Predicted effects of mutations in a nanobody directed at a DUF3892 domain-containing protein

The target was a DUF3892 domain-containing protein from Actinomycetes, and the binder was a nanobody; residues in both are numbered sequentially along the chain shown.

Target sequence: MAIEITHVRFGGTIKTEDEIVRYRWKNTGTGTTGESDKPTLVAWVESNPGAAVVGSGTNRVQVGVVDPVRGRKYLRTYADGKWTNNLVNLPTF

Starting nanobody, the first parent sequence: QVQLVESGGGSVQAGGSLRLSCAASGSTFSENLMGWYRQAPGKQRELVAAINDFGGPYYADFVKGRFTISRDNAKNTVYLQMNSLKPEDTAVYYCKASILGDGGDLASITYWGQGTQVTVSS

Structure prediction before any mutation:
């Protein structure tokens, strides 16, 4: 069970991970697509660790939840124990 | 529809190793998110490790390379190899399976095993 996040929507003109407000995704098993706002997808990723990815095949990276000291939780990719920036490089919608 | 049976728990001295197994029956195993959680007395159940249907593992920070999750789709089984065990690893370990539904939403079904006790003596 996994979803691939395929597109992002920013809330304003700044394109950072914490400014993404909505996500488009695909169920990798069925091909069914969906969209979720940030709070909904954050809660889902927290409940399903490892289930969200960006990219396909050998280029897949996992998505995790960042819980900053100040501000709201947000999603970011990570690989080999380090945060990466693959979400902000996805197409917008 | 999915039943999960854990095994491999027991008592071990600090520094020792155990390998937990979780055998799944029912729906298509290869499509599940599989995970190991643990609960010590008086504490909330917490994630230890998860493995997605692509074989990508995810580990809680406290694991720090000591545990390895793996899956064998031919045997419908997920494993947790636990090395360098510490007394604070003492807990009941639970297997979890999650299945995402067919809809355009994030609805999912979760199944839990009965748990297996791990006890680590100093």
């Amino acid at each position: 069970m996994a979803i691939e996040i395929t597109h992002v929507r920013f809330g304003g003109t700044i394109k950072t991970e914490d400014e993404i407000v909505r996500y488009r995704w695909k169920n990798t098993g069925t091909g069914t697509t969906g969209e979720s706002d940030k709070p909904t997808l954050v809660a889902w990723v927290e409940s399903n660790p490892g289930a969200a990815v960006v990219g396909s095949g050998t280029n897949r990276v996992q998505v995790g939840v960042v819980d900053p000291v100040r501000g709201r939780k947000y999603l970011r990719t990570y690989a080999d124990g380090k945060w990466t920036n693959n979400l902000v490089n996805l197409p917008t919608f | 529809q999915v039943q999960l049976v854990e095994s491999g728990g027991g008592s071990v001295q600090a520094g020792g190793s155990l390998r937990l197994s979780c055998a799944a029956s029912g729906s298509t195993f290869s499509e599940n998110l599989m995970g190991w959680y643990r609960q010590a007395p008086g504490k909330q159940r917490e994630l230890v490790a998860a493995i997605n249907d692509f074989g990508g593992p995810y580990y809680a920070d406290f694991v720090k390379g000591r545990f390895t999750i793996s899956r064998d789709n031919a045997k419908n089984t997920v494993y947790l190899q636990m090395n360098s065990l510490k007394p604070e690893d003492t807990a009941v370990y639970y297997c979890k399976a999650s299945i995402l539904g067919d809809g355009g939403d994030l609805a999912s079904i979760t199944y839990w095993g009965q748990g297996t006790q791990v006890t680590v003596s100093s």

No binding was measured at any point: the structures, the contacts and every effect on binding described here are model predictions.

In trial 1, Asp53→Tyr/Leu106→Trp in the binder, in CDR2 and CDR3 respectively, was predicted to weaken binding to the target severely compared with the parent sequence. In the parent, Asp53 lay against target Met1, while Leu106 packed among target Ile3, Trp25 and Trp44 and formed a backbone hydrogen bond to Trp44. The model gave no reliable placement for the variant, so its new contacts could not be read. Tryptophan is much bulkier than leucine and may not have fitted this greasy site, but the two mutations were not separated. The parent was kept.

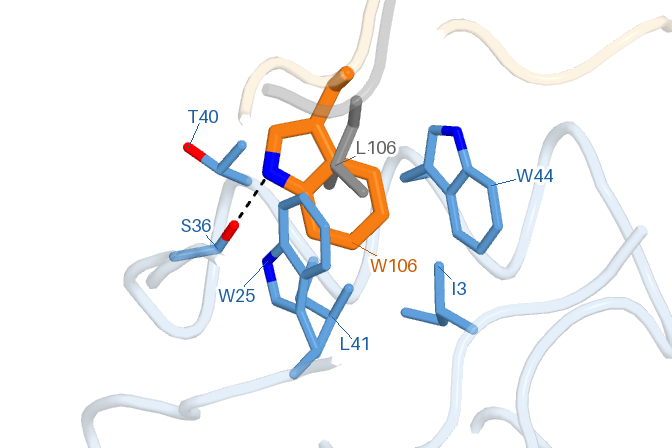
Close-up of Leu106→Trp, with the old side chain gray, the new one orange and the target's residues blue, including Ile3, Trp25 and Trp44. Dashes in these pictures mark polar contacts in a single prediction; the discussion ignores those that don't recur across predictions.

The bottom line on trial 2, Ser98→Ala in CDR3, was predicted binding essentially unaffected. Binder Ser98 rested against target Met1, and Ala98 did the same. The serine hydroxyl made no modelled hydrogen bond here, which probably explains why its loss mattered little. The parent sequence stayed in place.

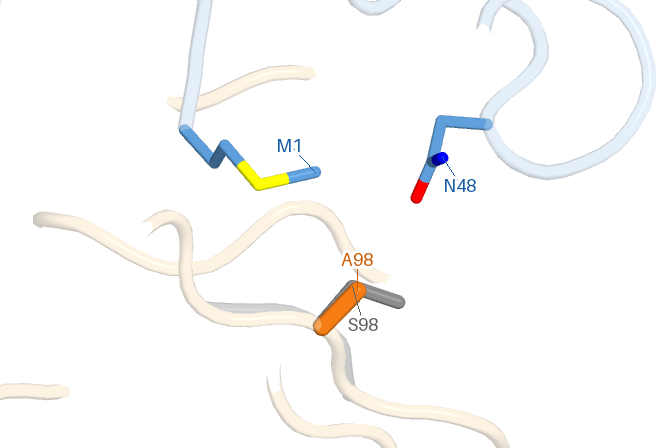
Close-up of Ser98→Ala, with target residues Met1 and Asn48.

Trial 3 gave the binder Leu106→Ala/Ser108→Asn, both in CDR3, and with them it was expected to bind the target far worse. The parent's Leu106 filled the space beside target Ile3, Trp25 and Trp44; Ser108 only skirted Met1, Trp44 and Asn48. Again the variant had no dependable modelled pose. Alanine is probably too small to replace leucine's greasy contact, although Asn108 may have contributed. Neither mutation was carried forward.

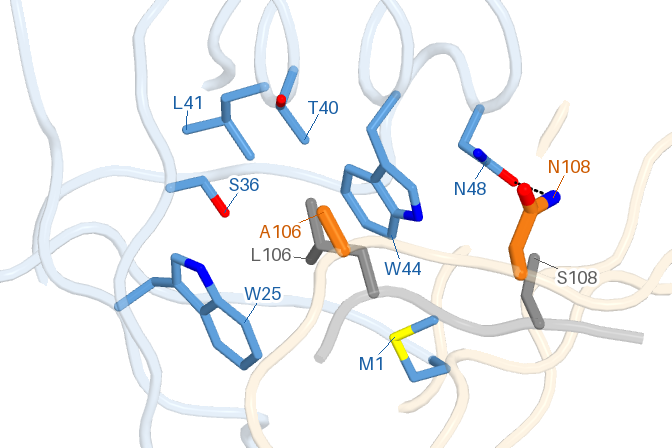
Close-up of Leu106→Ala/Ser108→Asn, with target residues including Met1, Trp25, Trp44 and Asn48.

In trial 4, Tyr58→Phe/Gly104→Ala in the binder, in CDR2 and CDR3, was predicted to leave binding to the target about as it was. Tyr58 packed on target Pro49, and Phe58 covered Pro49 and Gly50. Position 104 remained at the margin of target Trp25, Thr32, Thr33 and Gly34. The aromatic ring, kept in both versions, likely supplied most of what residue 58 offered. The parent was retained.

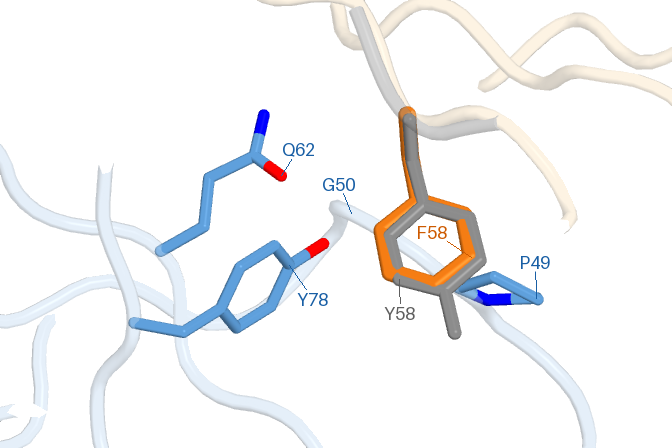
Close-up of Tyr58→Phe, with target residues Pro49, Gly50, Gln62 and Tyr78.

The bottom line on trial 5, Gly103→Ile/Asp105→His in CDR3, was poorer predicted binding. Both positions had only marginal contact with the target, Gly103 near Trp25 and Thr32 and Asp105 near Trp25, and neither new side chain gained a firm one. The damage appeared nearby: the backbone hydrogen bonds from binder Gly101 to target Asn27 and from Asp102 to Thr32 disappeared, as did the Ser98 contact with Met1. New packing of Ala50 on Pro49 and Tyr58 on Gln62 did not compensate. The added bulk may have shifted the loop, but the pair cannot be divided. The parent remained unchanged.

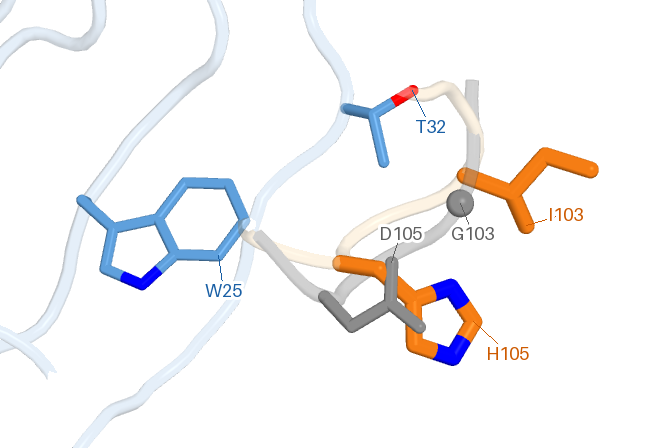
Close-up of Gly103→Ile/Asp105→His, with target residues Trp25 and Thr32.

Trial 6 gave the binder Gly104→Ser in CDR3, and it was expected to bind the target no differently. Gly104 sat at the edge of target Trp25, Thr32, Thr33 and Gly34; Ser104 stayed there and also came near Glu35. A small polar side chain apparently fitted at this edge without forming any substantial contact. The mutation was not adopted.

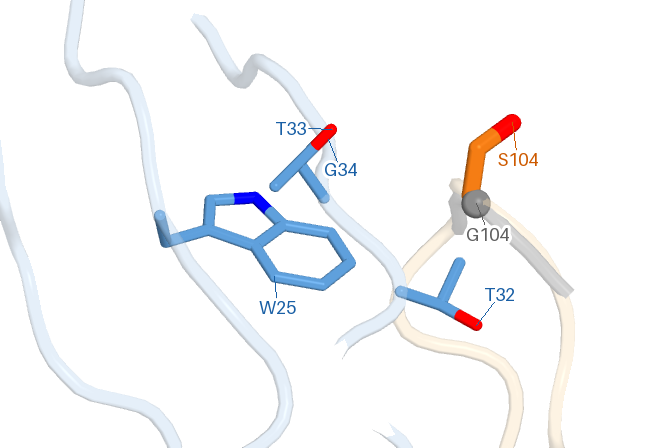
Close-up of Gly104→Ser, with target residues Trp25, Thr32, Thr33 and Gly34.

In trial 7, Leu33→Asn in the binder's CDR1 was predicted to leave binding to the target much the same. Leu33 had packed on target Met1 and Asn48. Asn33 instead used its side chain to hydrogen bond to the backbone of Met1, and it packed on Ala51. Binder Ser98 exchanged its packing on Met1 for a hydrogen bond to Asn48, Ser108 gained one to Trp44, and Ala50 packed on Pro49. Polar contacts seem to have offset the lost greasy ones. The parent still stood.

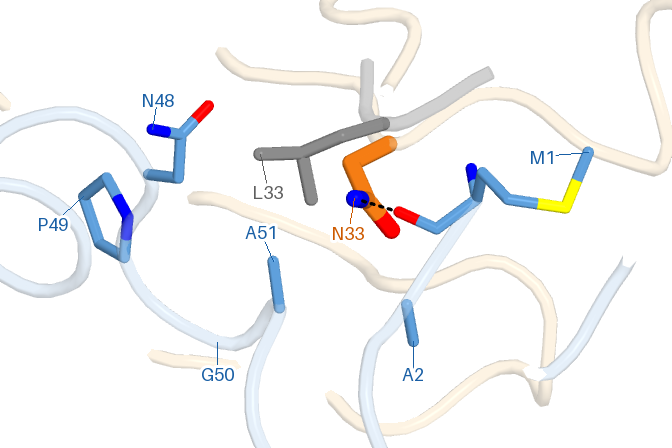
Close-up of Leu33→Asn, with target residues including Met1, Asn48, Pro49 and Ala51.

The bottom line on trial 8, Leu100→Phe in CDR3, was improved predicted binding. Leu100 had touched target Met1 and Asn27, whereas Phe100 reached Met1, Ala2, Ile3, Asn27 and Trp44. Binder Tyr58 also added contacts with Gly50 and Gly64. Three backbone hydrogen bonds were lost, from Pro57 to Gln62, Gly101 to Asn27 and Asp102 to Thr32. The larger aromatic surface, well matched to a largely greasy patch, probably outweighed them. Phe100 was carried forward into a new parent sequence.

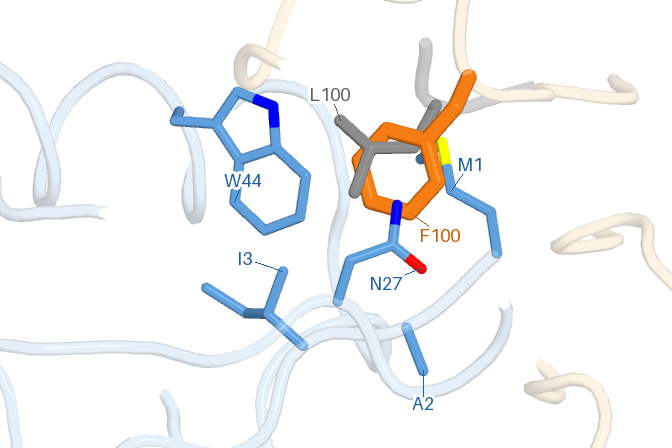
Close-up of Leu100→Phe, with target residues Met1, Ala2, Ile3, Asn27 and Trp44.

Trial 9 gave this new parent Gly56→Arg in CDR2, and it was expected to bind the target about equally well. Gly56 had made a backbone hydrogen bond to target Gln62. Arg56 packed on Gln62 and hydrogen bonded through its side chain to the backbone of Arg60. Binder Pro57 regained its backbone bond to Gln62, while Tyr58 lost Gly64. Placing one positive charge near another, that of Arg60, may have cancelled the benefit of the extra contact. The mutation was set aside.

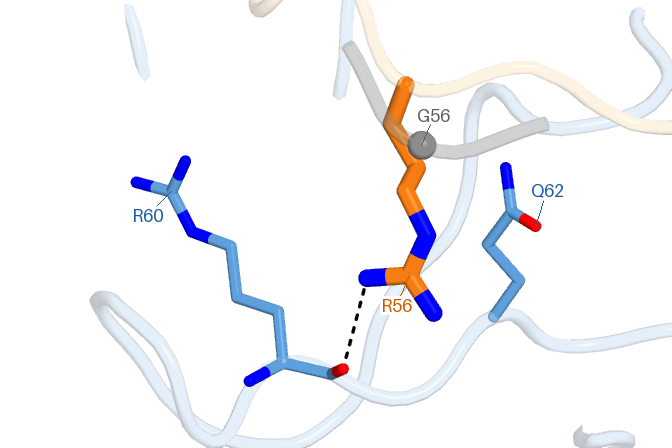
Close-up of Gly56→Arg, with target residues Arg60 and Gln62.

In trial 10, Glu31→Met/Phe54→Gln in the binder, in CDR1 and CDR2, was predicted to weaken binding to the target drastically. Glu31 had shared a backbone-to-backbone hydrogen bond with target Met1; Met31 had no lasting contact. Phe54 had packed on Ala2, Thr28 and Arg60, whereas Gln54 kept only a hydrogen bond to Arg60. Binder Leu33 and Ser98 also left Met1, and Phe100 moved off Ala2 towards Asn48 and Ala51. Losing the broad aromatic face of Phe54 is a plausible cause, but the share due to Met31 is unknown. The parent with Phe100 was kept.

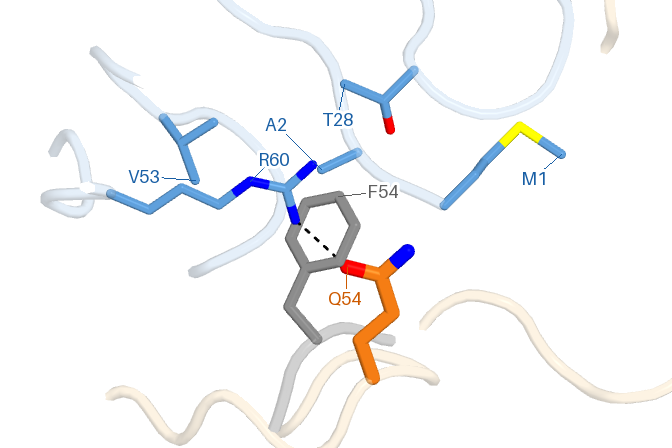
Close-up of Phe54→Gln, with target residues including Met1, Ala2, Thr28 and Arg60.

The bottom line on trial 11, Leu33→Phe in CDR1, was poorer predicted binding. In this parent Leu33 packed on target Met1, Asn48 and Ala51; Phe33 kept the first two but exchanged Ala51 for Pro49. Binder Tyr58 also lost Gly64. The larger ring may simply have been harder to accommodate. Leu33 was retained.

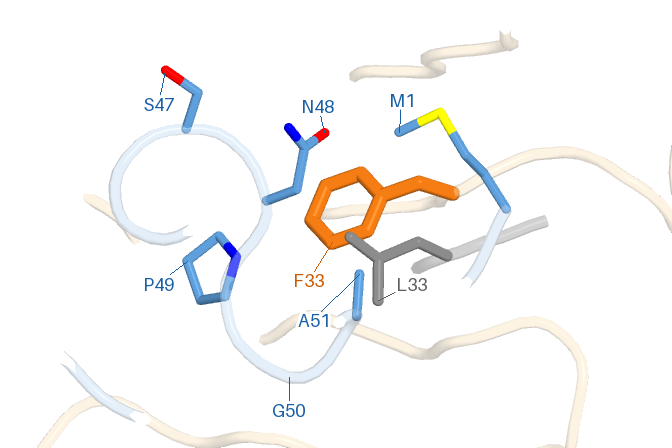
Close-up of Leu33→Phe, with target residues including Met1, Asn48, Pro49 and Ala51.

Trial 12 gave the binder Ala50→Ser/Asp53→Ser, both in CDR2, and it was expected to bind the target better. Ala50 had only grazed target Pro49, but the Ser50 side chain hydrogen bonded to that residue's backbone. Asp53 gave up a side-chain hydrogen bond to the backbone of Met1, leaving Ser53 merely close to Met1 and Ala2. Binder Pro57 regained its backbone bond to Gln62, and Tyr58 lost Gly64. The new polar contact at position 50 may have helped, though the two mutations were never tested apart. Both were carried forward.

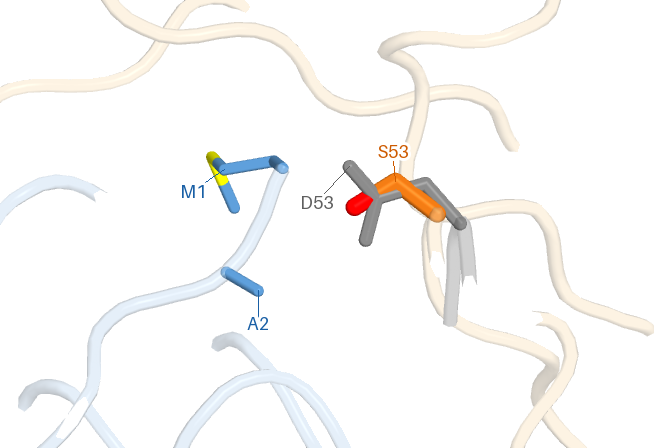
Close-up of Asp53→Ser, with target residues Met1 and Ala2.

In trial 13, Asn52→Asp/Ser98→Arg in the binder, in CDR2 and CDR3, was predicted to weaken binding to the target severely. The Asn52 side chain had hydrogen bonded to the backbone of target Gly50, and Ser98 had packed on Met1. No trustworthy pose emerged for the variant. New charges at two previously neutral positions may have been poorly tolerated, but which one mattered more is unresolved. The parent was unchanged.

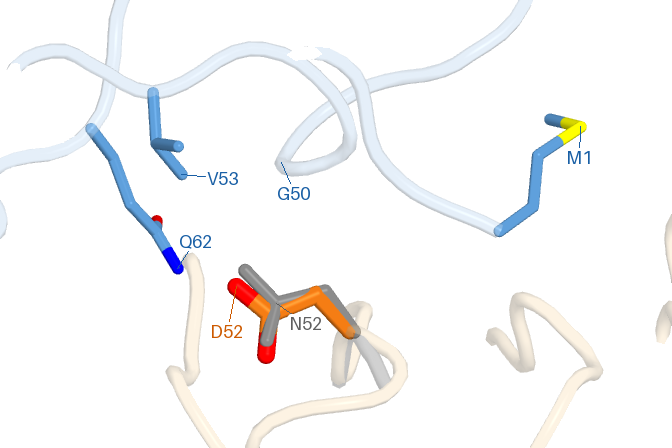
Close-up of Asn52→Asp, the variant laid onto the earlier design's pose, with target residues including Met1, Gly50 and Gln62.

The bottom line on trial 14, Asp105→Gly in CDR3, was predicted binding more or less unaffected. Asp105 had only approached target Trp25. Gly105 made a backbone hydrogen bond to Asn27, and neighboring Gly104 made one to Thr32, while binder Pro57 lost its bond to Gln62. These gains and losses may have balanced. Asp105 was kept.

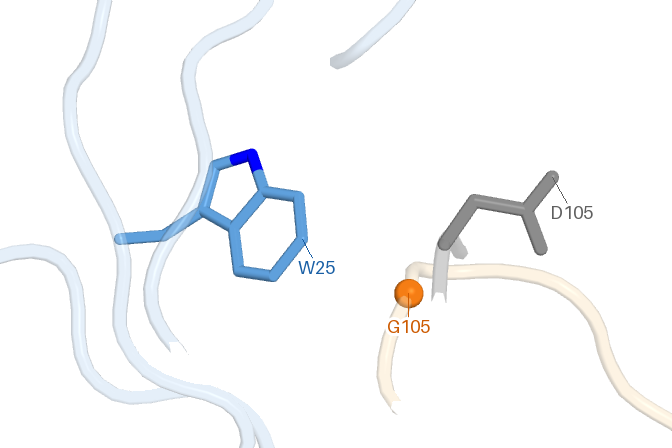
Close-up of Asp105→Gly, with target residue Trp25.

Trial 15 gave the binder Gly56→Leu in CDR2, and it was expected to bind the target better. Leu56 preserved the backbone hydrogen bond that Gly56 made to target Gln62 and added packing on Arg60 and Gln62. Binder Ser53 now packed on Met1, although Pro57 lost its bond to Gln62. An uncharged, greasy side chain probably added contact here without placing a second positive charge beside Arg60. Leu56 joined the parent sequence.

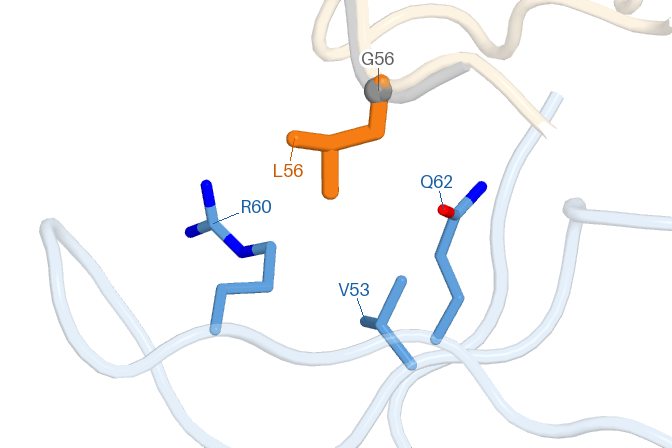
Close-up of Gly56→Leu, with target residues Val53, Arg60 and Gln62.

In trial 16, Gly104→Met/Asp105→Trp in the binder's CDR3 was predicted to weaken binding to the target. Met104 stayed at the fringe of target Trp25 and Thr32, and Trp105 at that of Trp25, just as the original residues had. The contacts therefore do not explain the loss; strain from two bulky side chains is only a possibility. Neither was adopted.

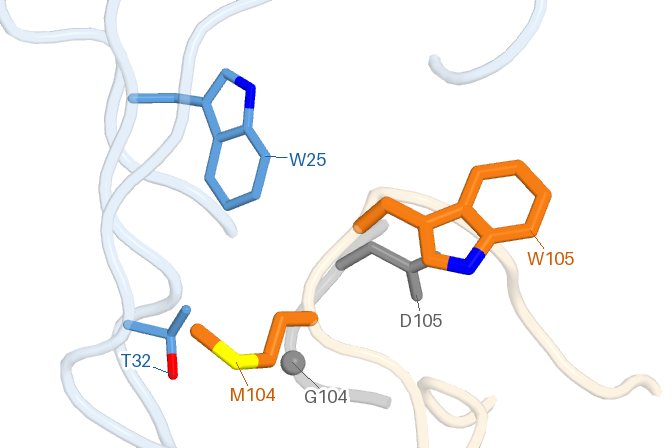
Close-up of Gly104→Met/Asp105→Trp, with target residues Trp25 and Thr32.

The bottom line on trial 17, Glu31→Leu in CDR1, was poorer predicted binding. The backbone-to-backbone hydrogen bond between Glu31 and target Met1 was lost, and Leu31 found no stable contact. Binder Asn32 packed on Met1, but Leu33, Ser98 and Phe100 all left it, with Phe100 turning to Asn48 and Ala51. Replacing a charged side chain with a greasy one may have disturbed this region, though the original bond did not involve the side chain. Glu31 was kept.

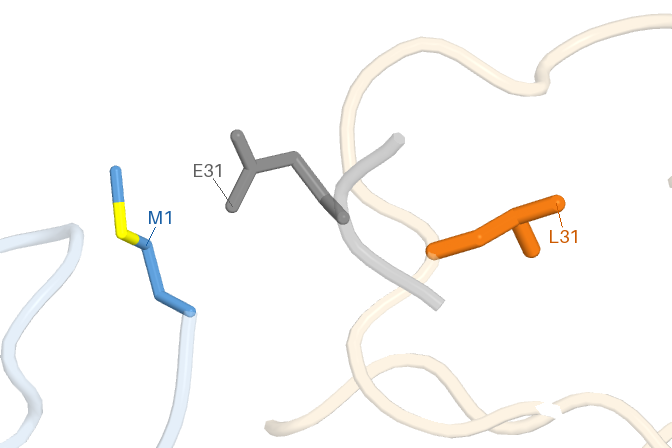
Close-up of Glu31→Leu, with target residue Met1.

The best design overall was therefore the parent from trial 15, which carried Leu100→Phe, Ala50→Ser, Asp53→Ser and Gly56→Leu. It was predicted to bind far better than the starting nanobody.

Final sequence: QVQLVESGGGSVQAGGSLRLSCAASGSTFSENLMGWYRQAPGKQRELVASINSFGLPYYADFVKGRFTISRDNAKNTVYLQMNSLKPEDTAVYYCKASIFGDGGDLASITYWGQGTQVTVSS

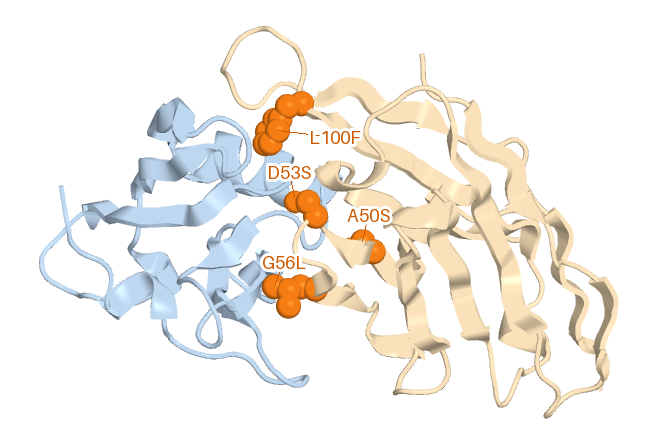
The whole final complex, with the target pale blue, the binder pale orange and the side chains that differ from the start shown as orange spheres.

For this target, the predictions favor a greasy CDR3 core set against Met1, Ala2, Ile3, Trp25 and Trp44. Position 100 gained from a large aromatic side chain, and position 106 appears to need leucine: alanine and tryptophan both fared badly there, though each was tested with a second mutation. In CDR1, Glu31 is best kept, and position 33 accepted leucine or asparagine but not phenylalanine. In CDR2, leucine at position 56 suited Arg60 and Gln62 better than glycine, whereas arginine brought no gain over glycine in an earlier parent. Serines at 50 and 53 helped as a pair. An aromatic side chain appears sufficient at 58 and is probably valuable at 54. Asn52 holds the backbone of Gly50 and is prudently left alone, while position 98 tolerated serine or alanine. Bulky side chains across positions 103 to 105 are best avoided, since both combinations that introduced them were predicted to bind worse, while small residues at 104 and 105 were tolerated.